Researcher: The target is a TrfB transcriptional repressor protein domain-containing protein from Betaproteobacteria.

Target sequence: MAELTVHEFEVLAKILRSAEPVKTAAGMVLTEGRSVAEAVAATGLLQPSVSRTVKRFRVAQAQILTAYDRRNKT

Starting minibinder sequence: MREVLKGILEHDLAVFYEEIAALRAEAGDNSDYQKTADEFEAFANEVAARIDSLTEDEYRDYGQAIQARVDIIDRLRAEIAASQ

Folding the sequences together gives this model.
Amino acid sequence: MAELTVHEFEVLAKILRSAEPVKTAAGMVLTEGRSVAEAVAATGLLQPSVSRTVKRFRVAQAQILTAYDRRNKT
Amino acid sequence: MREVLKGILEHDLAVFYEEIAALRAEAGDNSDYQKTADEFEAFANEVAARIDSLTEDEYRDYGQAIQARVDIIDRLRAEIAASQ
């Protein structure tokens, strides 16, 4: 099951200024439900680089959600 | 947006300090790796000193700069692991 829609992913990628090839690897994991290992194989990146960028997207999403929660709790 | 970008950079910075510490621990007596760690820590300290007063573009620019340096650390740590 994909963790993010493509639209959600692209919004986060713009916020992060995520660059290729790490952006492709993150998209494989987050929008296609692929494993980190599959993304490593497809992009040729080091596994820590792929794991880190995936986590970076998750942190960015969490920051946005926290911002919405603060607005909604006024 | 500034609050969101600051939170992301705080995470990026925490990761950067952790990776620098790992490089130092793994580098042992290798002066070239320790010098790289010193240079990267100085940059991390610059980011930390400015993090409350950055523009949106600066938050993103520092984030990208940190990612580039962490990628270098990944390669150096892989070199150390291969040499042991």
């Amino acid at each position: 099951m994909a963790e993010l829609t493509v639209h959600e992913f692209e919004v986060l990628a713009k916020i992060l200024r995520s660059a290729e090839p790490v952006k492709t690897a993150a998209g494989m994991v987050l929008t296609e439900g692929r494993s980190v290992a599959e993304a490593v194989a497809a992009t040729g990146l080091l596994q820590p680089s792929v794991s880190r960028t995936v986590k970076r997207f998750r942190v960015a999403q969490a920051q946005i959600l926290t911002a919405y929660d603060r607005r909604n709790k006024t | 947006m500034r609050e969101v970008l600051k939170g992301i950079l705080e995470h990026d910075l925490a990761v950067f300090y952790e990776e620098i510490a790992a490089l130092r621990a793994e580098a042992g007596d290798n002066s070239d790796y320790q010098k790289t760690a010193d240079e990267f820590e100085a940059f991390a300290n610059e980011v930390a000193a400015r993090i409350d007063s950055l523009t949106e573009d600066e938050y993103r620019d520092y984030g990208q700069a940190i990612q580039a340096r962490v990628d270098i650390i990944d390669r150096l740590r892989a070199e150390i692991a291969a040499s042991q």

Modeller: The structures and the effect of every mutation are computed predictions, not measurements.

Researcher: What does leucine in place of Arg60 do, in the binder's third helix?

Modeller: Predicted affinity is about the same, so the starting sequence remains the working design. Arg60 hydrogen-bonds to the backbone of target Ile15, but it also lies against target Arg17, another positive charge. Leucine still touches Arg17 and sheds both the repulsion and the hydrogen bond, which may offset each other. Elsewhere, binder Glu19 gains a salt bridge to target Arg52.

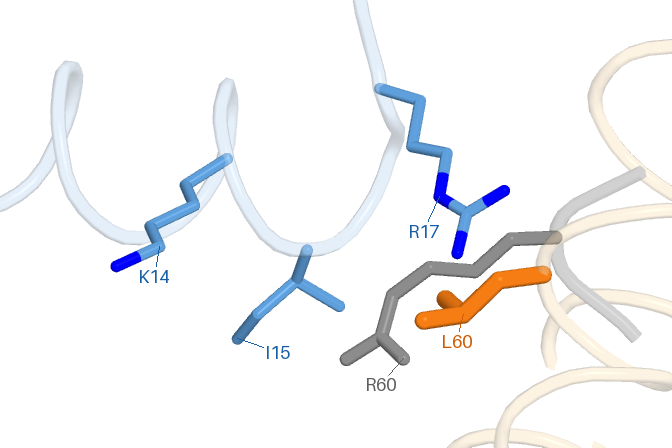
Leucine in place of Arg60 near target Lys14, Ile15 and Arg17, with the old side chain gray, the new one orange and target residues blue. Throughout, dashed lines are the polar contacts of just the one model drawn; a bond that most other predictions lack is treated as absent in the text.

Researcher: And phenylalanine in place of His11, in the first helix?

Modeller: There is no real change in predicted affinity, and His11 stays. Histidine rests against target Lys55 and Val59, and the larger ring reaches Arg56 as well, while binder Glu3 loses its salt bridge to target Arg70. Either ring appears to fit this surface.

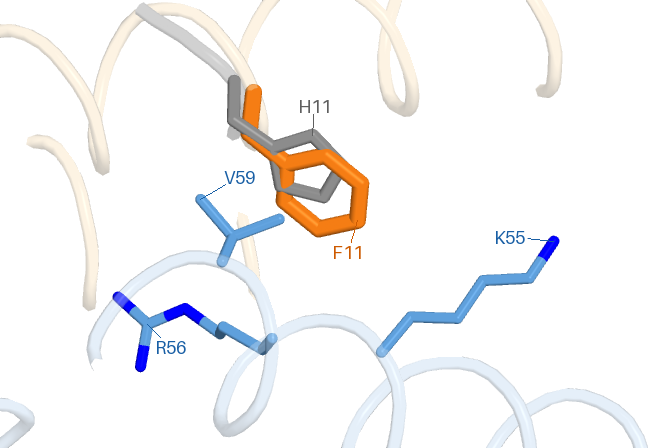
Phenylalanine in place of His11, with target Lys55, Arg56 and Val59.

Researcher: What about alanine in place of Met1, at the binder's tip, together with threonine in place of Val15, in the first helix?

Modeller: Predicted affinity holds level, and neither is kept. Position 1 has no lasting contact with the target before or after. Val15 only grazes target Arg52, and threonine sits against it more fully, to no evident benefit.

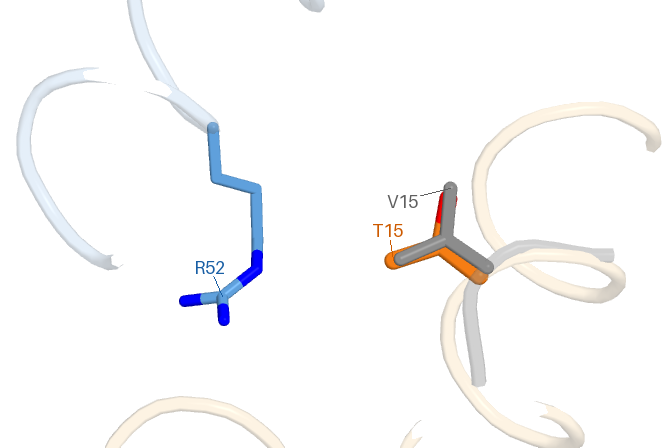
Threonine in place of Val15, beside target Arg52.

Researcher: How does lysine in place of Asp12 fare, in the same helix?

Modeller: Predicted affinity is far lower, so Asp12 stays. The aspartate lies against target Arg56 and forms a salt bridge with it. With lysine, the binder cannot be placed reliably on the target. The likely cause is that an attraction has become a repulsion between two positive side chains.

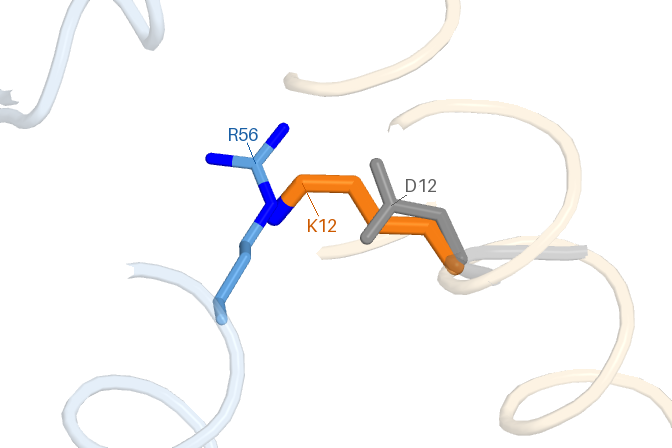
Lysine in place of Asp12, laid onto the earlier design's pose beside target Arg56.

Researcher: What happens with glutamine in place of Glu3, near the start of that helix?

Modeller: This step leaves predicted affinity essentially unchanged and is not carried forward. The salt bridge to target Arg70 disappears, and glutamine merely brushes target Gln63. That suggests this particular charge pair contributes little.

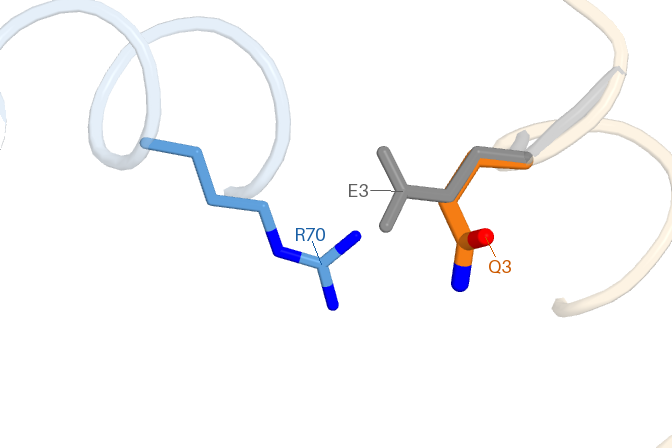
Glutamine in place of Glu3, with target Arg70.

Researcher: And aspartate in place of Gln64, in the binder's third helix?

Modeller: Predicted affinity is higher, and the mutation enters the working design. Glutamine simply leans on target Arg17, whereas aspartate forms a salt bridge with it. Binder Arg60 also gains a backbone hydrogen bond to Arg17, while binder Asp57 loses its salt bridge to that residue. Position 64 may be the better place from which to meet the arginine's charge.

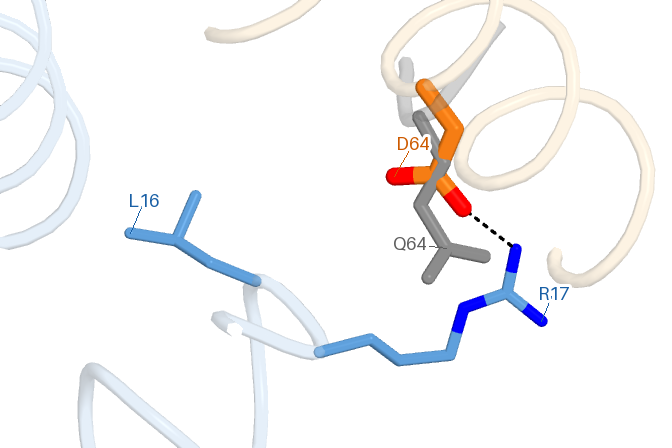
Aspartate in place of Gln64, near target Leu16 and Arg17.

Researcher: Further along that helix, what does lysine in place of Arg75 do?

Modeller: It makes no appreciable difference to predicted affinity, so Arg75 stays. Both side chains are long and positive, and both only skim target Leu46.

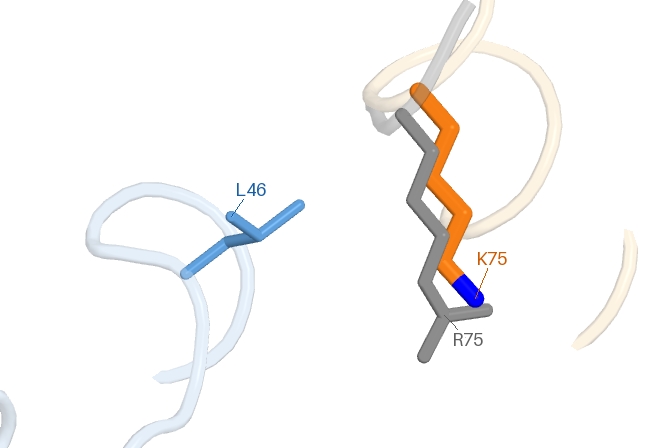
Lysine in place of Arg75, beside target Leu46.

Researcher: And phenylalanine in place of Arg75?

Modeller: That gives lower predicted affinity and is dropped. The ring makes the same glancing contact with target Leu46, so the contacts do not explain the loss. Since lysine is tolerated, the position may prefer a flexible, charged side chain.

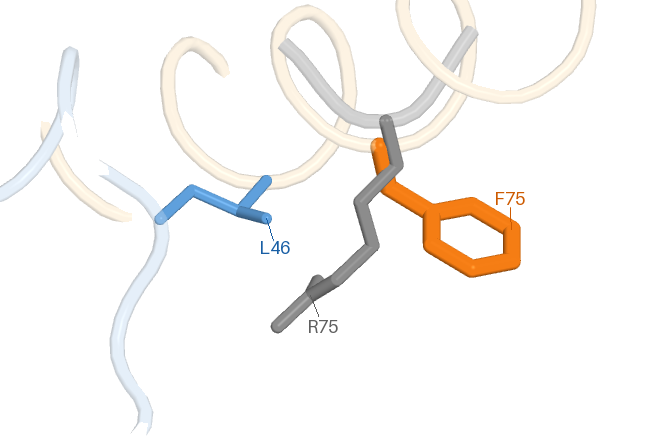
Phenylalanine in place of Arg75, beside target Leu46.

Researcher: What about valine in place of Arg60 with aspartate in place of Gln67, both in the third helix?

Modeller: Predicted affinity is much lower, and both are discarded. In the working design, Arg60 hydrogen-bonds to target Ile15 and Arg17, and Gln67 rests on target Arg56. The variant has no trustworthy bound arrangement to inspect. Valine's side chain cannot hydrogen-bond, and both new residues are relatively poor helix formers, but the blame cannot be assigned to either alone.

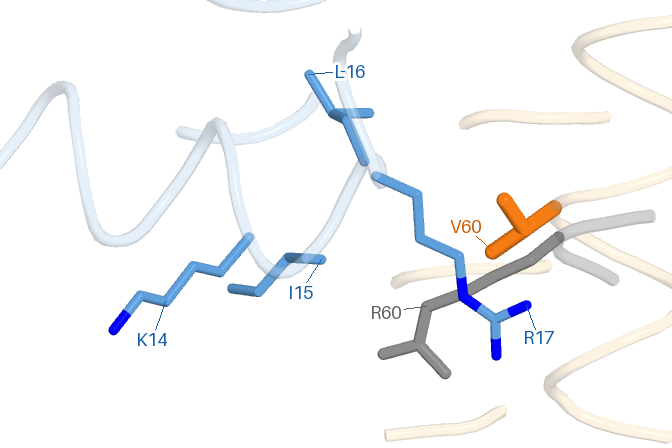
Valine in place of Arg60, with target Lys14, Ile15, Leu16 and Arg17.

Researcher: How does glutamine in place of Arg60 fare?

Modeller: The result is higher predicted affinity, so Gln60 joins Asp64 in the working design. Glutamine preserves the hydrogen bond to the backbone of target Ile15, along with the backbone hydrogen bond and close contact with target Arg17. What goes is the positive charge beside Arg17. Leucine also removes that charge, in the starting design, but loses the Ile15 bond, so the gain plausibly comes from easing repulsion while keeping the bonding.

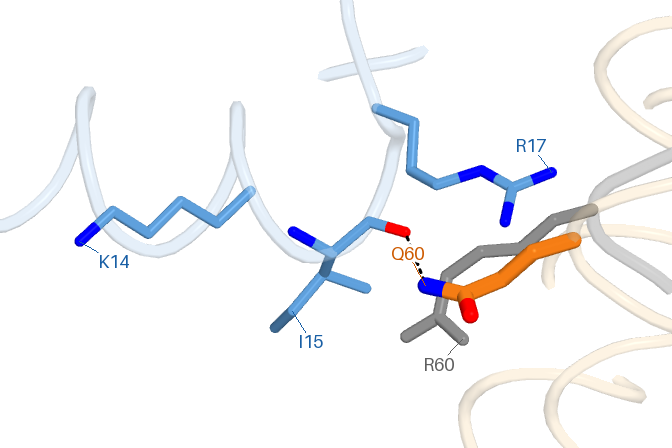
Glutamine in place of Arg60, with target Lys14, Ile15 and Arg17.

Researcher: What comes of histidine in place of Glu3, in the first helix, plus leucine in place of Val70, in the third?

Modeller: Together they make predicted affinity higher, and both are carried forward. By now binder Glu3 only grazes target Gln63, and histidine extends that light contact to target Ala67 and Arg70. Binder Leu70 lies against target Arg52, as valine does. These modest differences do not reveal which mutation is responsible.

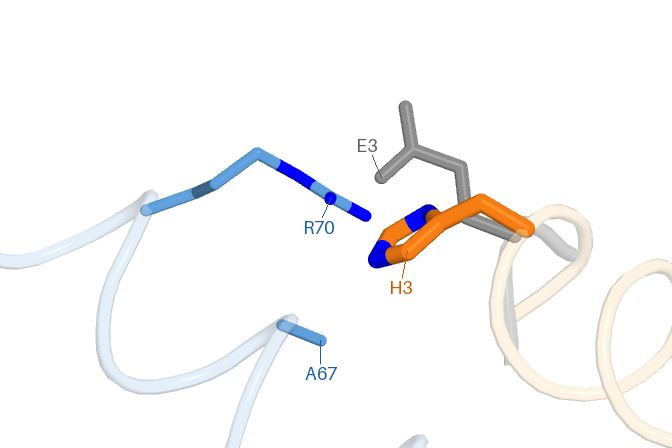
Histidine in place of Glu3, near target Ala67 and Arg70.

Researcher: And leucine in place of Val4 with isoleucine in place of Asp74, again in the first and third helices?

Modeller: Predicted affinity is lower, so the working design stands. Leucine keeps valine's contacts with target Gln63 and Ile64 and adds Ile15. Isoleucine settles against target Leu46, Pro48 and Ser49, but gives up aspartate's hydrogen bond to Ser49 and salt bridge to Arg52. Those polar losses may outweigh the added nonpolar contact, though this step does not separate the two mutations.

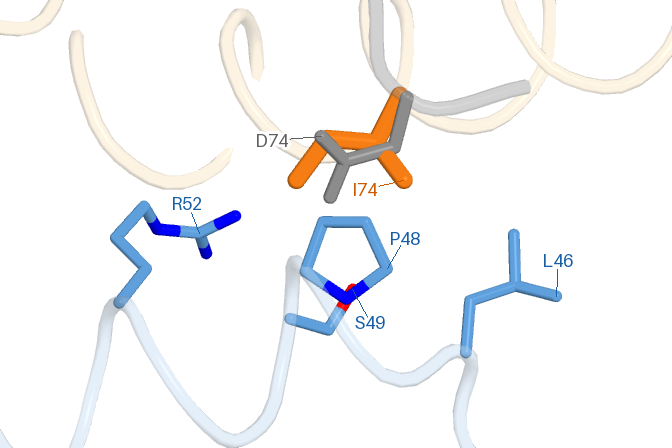
Isoleucine in place of Asp74, with target Leu46, Pro48, Ser49 and Arg52.

Researcher: What does lysine in place of Arg75 do in the third helix of the current working design?

Modeller: Once again predicted affinity hardly moves, and arginine is retained. Either residue has only a faint contact with target Leu46, as before.

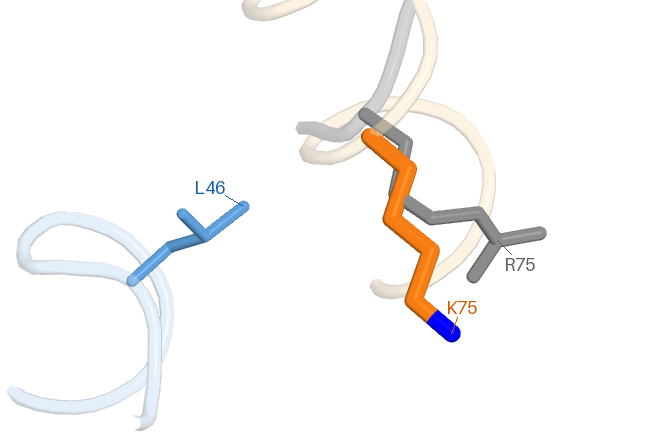
Lysine in place of Arg75, with target Leu46.

Researcher: And alanine in place of Leu70, in that same helix?

Modeller: Predicted affinity is about the same, and Leu70 stays. Even alanine touches target Arg52. Meanwhile binder Glu19 gains a salt bridge to Arg52, and binder Asp74 gains contact with target Pro48 and a hydrogen bond to the backbone of target Ser49. Either leucine's bulk matters little, or these new contacts make up for it.

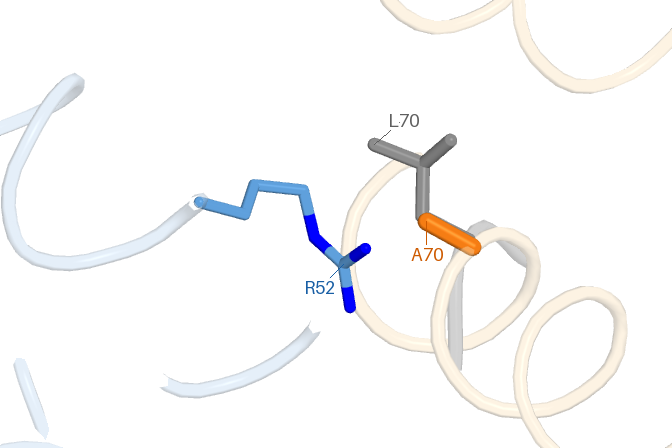
Alanine in place of Leu70, beside target Arg52.

Researcher: What about isoleucine in place of Val4, in the first helix, with asparagine in place of Gln60, in the third?

Modeller: The pair has lower predicted affinity and is set aside. Isoleucine adds target Ala67 to the contacts with Gln63 and Ile64. Asparagine still touches target Arg17 but loses the hydrogen bonds to it and to Ile15. Being one carbon shorter than glutamine, it may not reach far enough, although a cost from position 4 cannot be excluded.

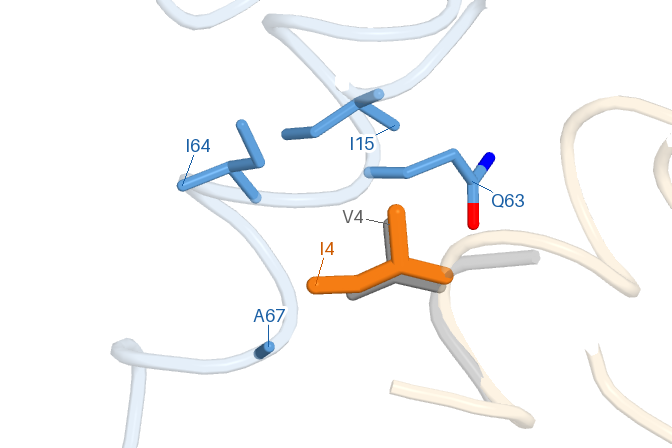
Isoleucine in place of Val4, with target Ile15, Gln63, Ile64 and Ala67.

Researcher: How does serine in place of Ile8 fare, in the first helix?

Modeller: Predicted affinity is far lower, so Ile8 stays. Isoleucine fits against target Leu16 and Ala60, while serine scarcely reaches Leu16. A small polar side chain probably leaves this hydrophobic patch poorly covered, and a new contact between binder Met1 and target Ile15 does not make up for it.

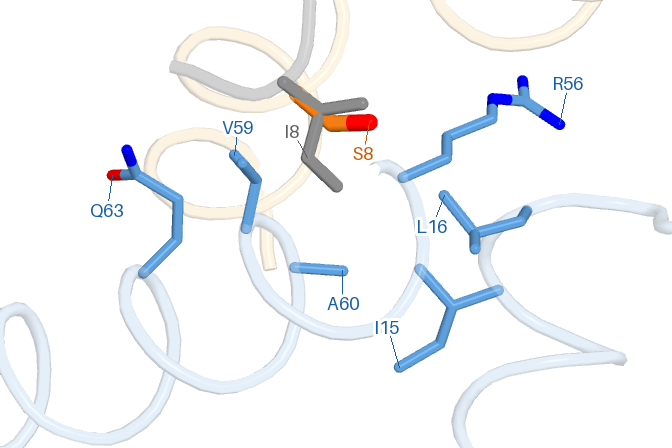
Serine in place of Ile8, with target residues including Ile15, Leu16, Val59 and Ala60.

Researcher: Which design is best overall?

Modeller: The working design with histidine in place of Glu3, glutamine in place of Arg60, aspartate in place of Gln64 and leucine in place of Val70. Its predicted affinity is far higher than that of the starting binder, and its interface is modelled with confidence.

Its sequence is: MRHVLKGILEHDLAVFYEEIAALRAEAGDNSDYQKTADEFEAFANEVAARIDSLTEDEYQDYGDAIQARLDIIDRLRAEIAASQ

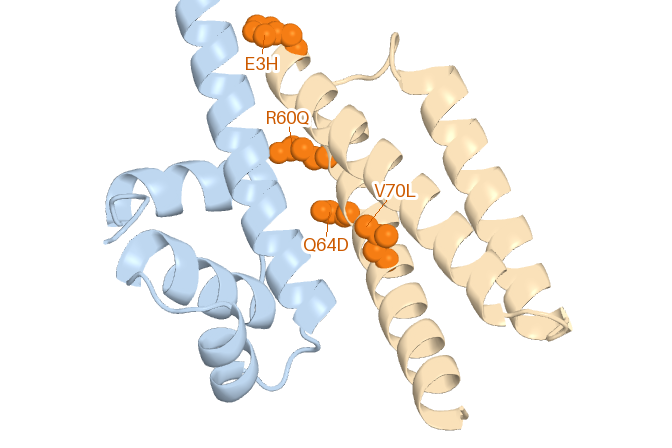
The whole final complex, with the target pale blue, the binder pale orange and the side chains that differ from the start as orange spheres.

Researcher: So what does this target want from a binder?

Modeller: The predictions favor acidic side chains facing its arginines: binder Asp12 for target Arg56, Asp61 and Asp64 for Arg17, and Asp71 and Asp74 for Arg52, with Asp74 also bonding to Ser49. At binder position 60 they favor glutamine, which is neutral yet long enough to hydrogen-bond to the target backbone.

They also favor hydrophobic bulk at binder Ile8, over target Leu16 and Ala60. On either side, binder Val4 meets target Gln63 and Ile64, and binder His11 meets target Lys55 and Val59. Binder Gln67 and Leu70 lie against target Arg56 and Arg52 respectively, though alanine serves about as well at 70.

The predictions argue against a positive charge at binder position 12, a small polar residue at 8 and phenylalanine at 75. With less certainty, because the mutations come in pairs, they also disfavor a larger residue at 4, a shorter one at 60, aspartate at 67 and trading the polar bonds of Asp74 for nonpolar contact.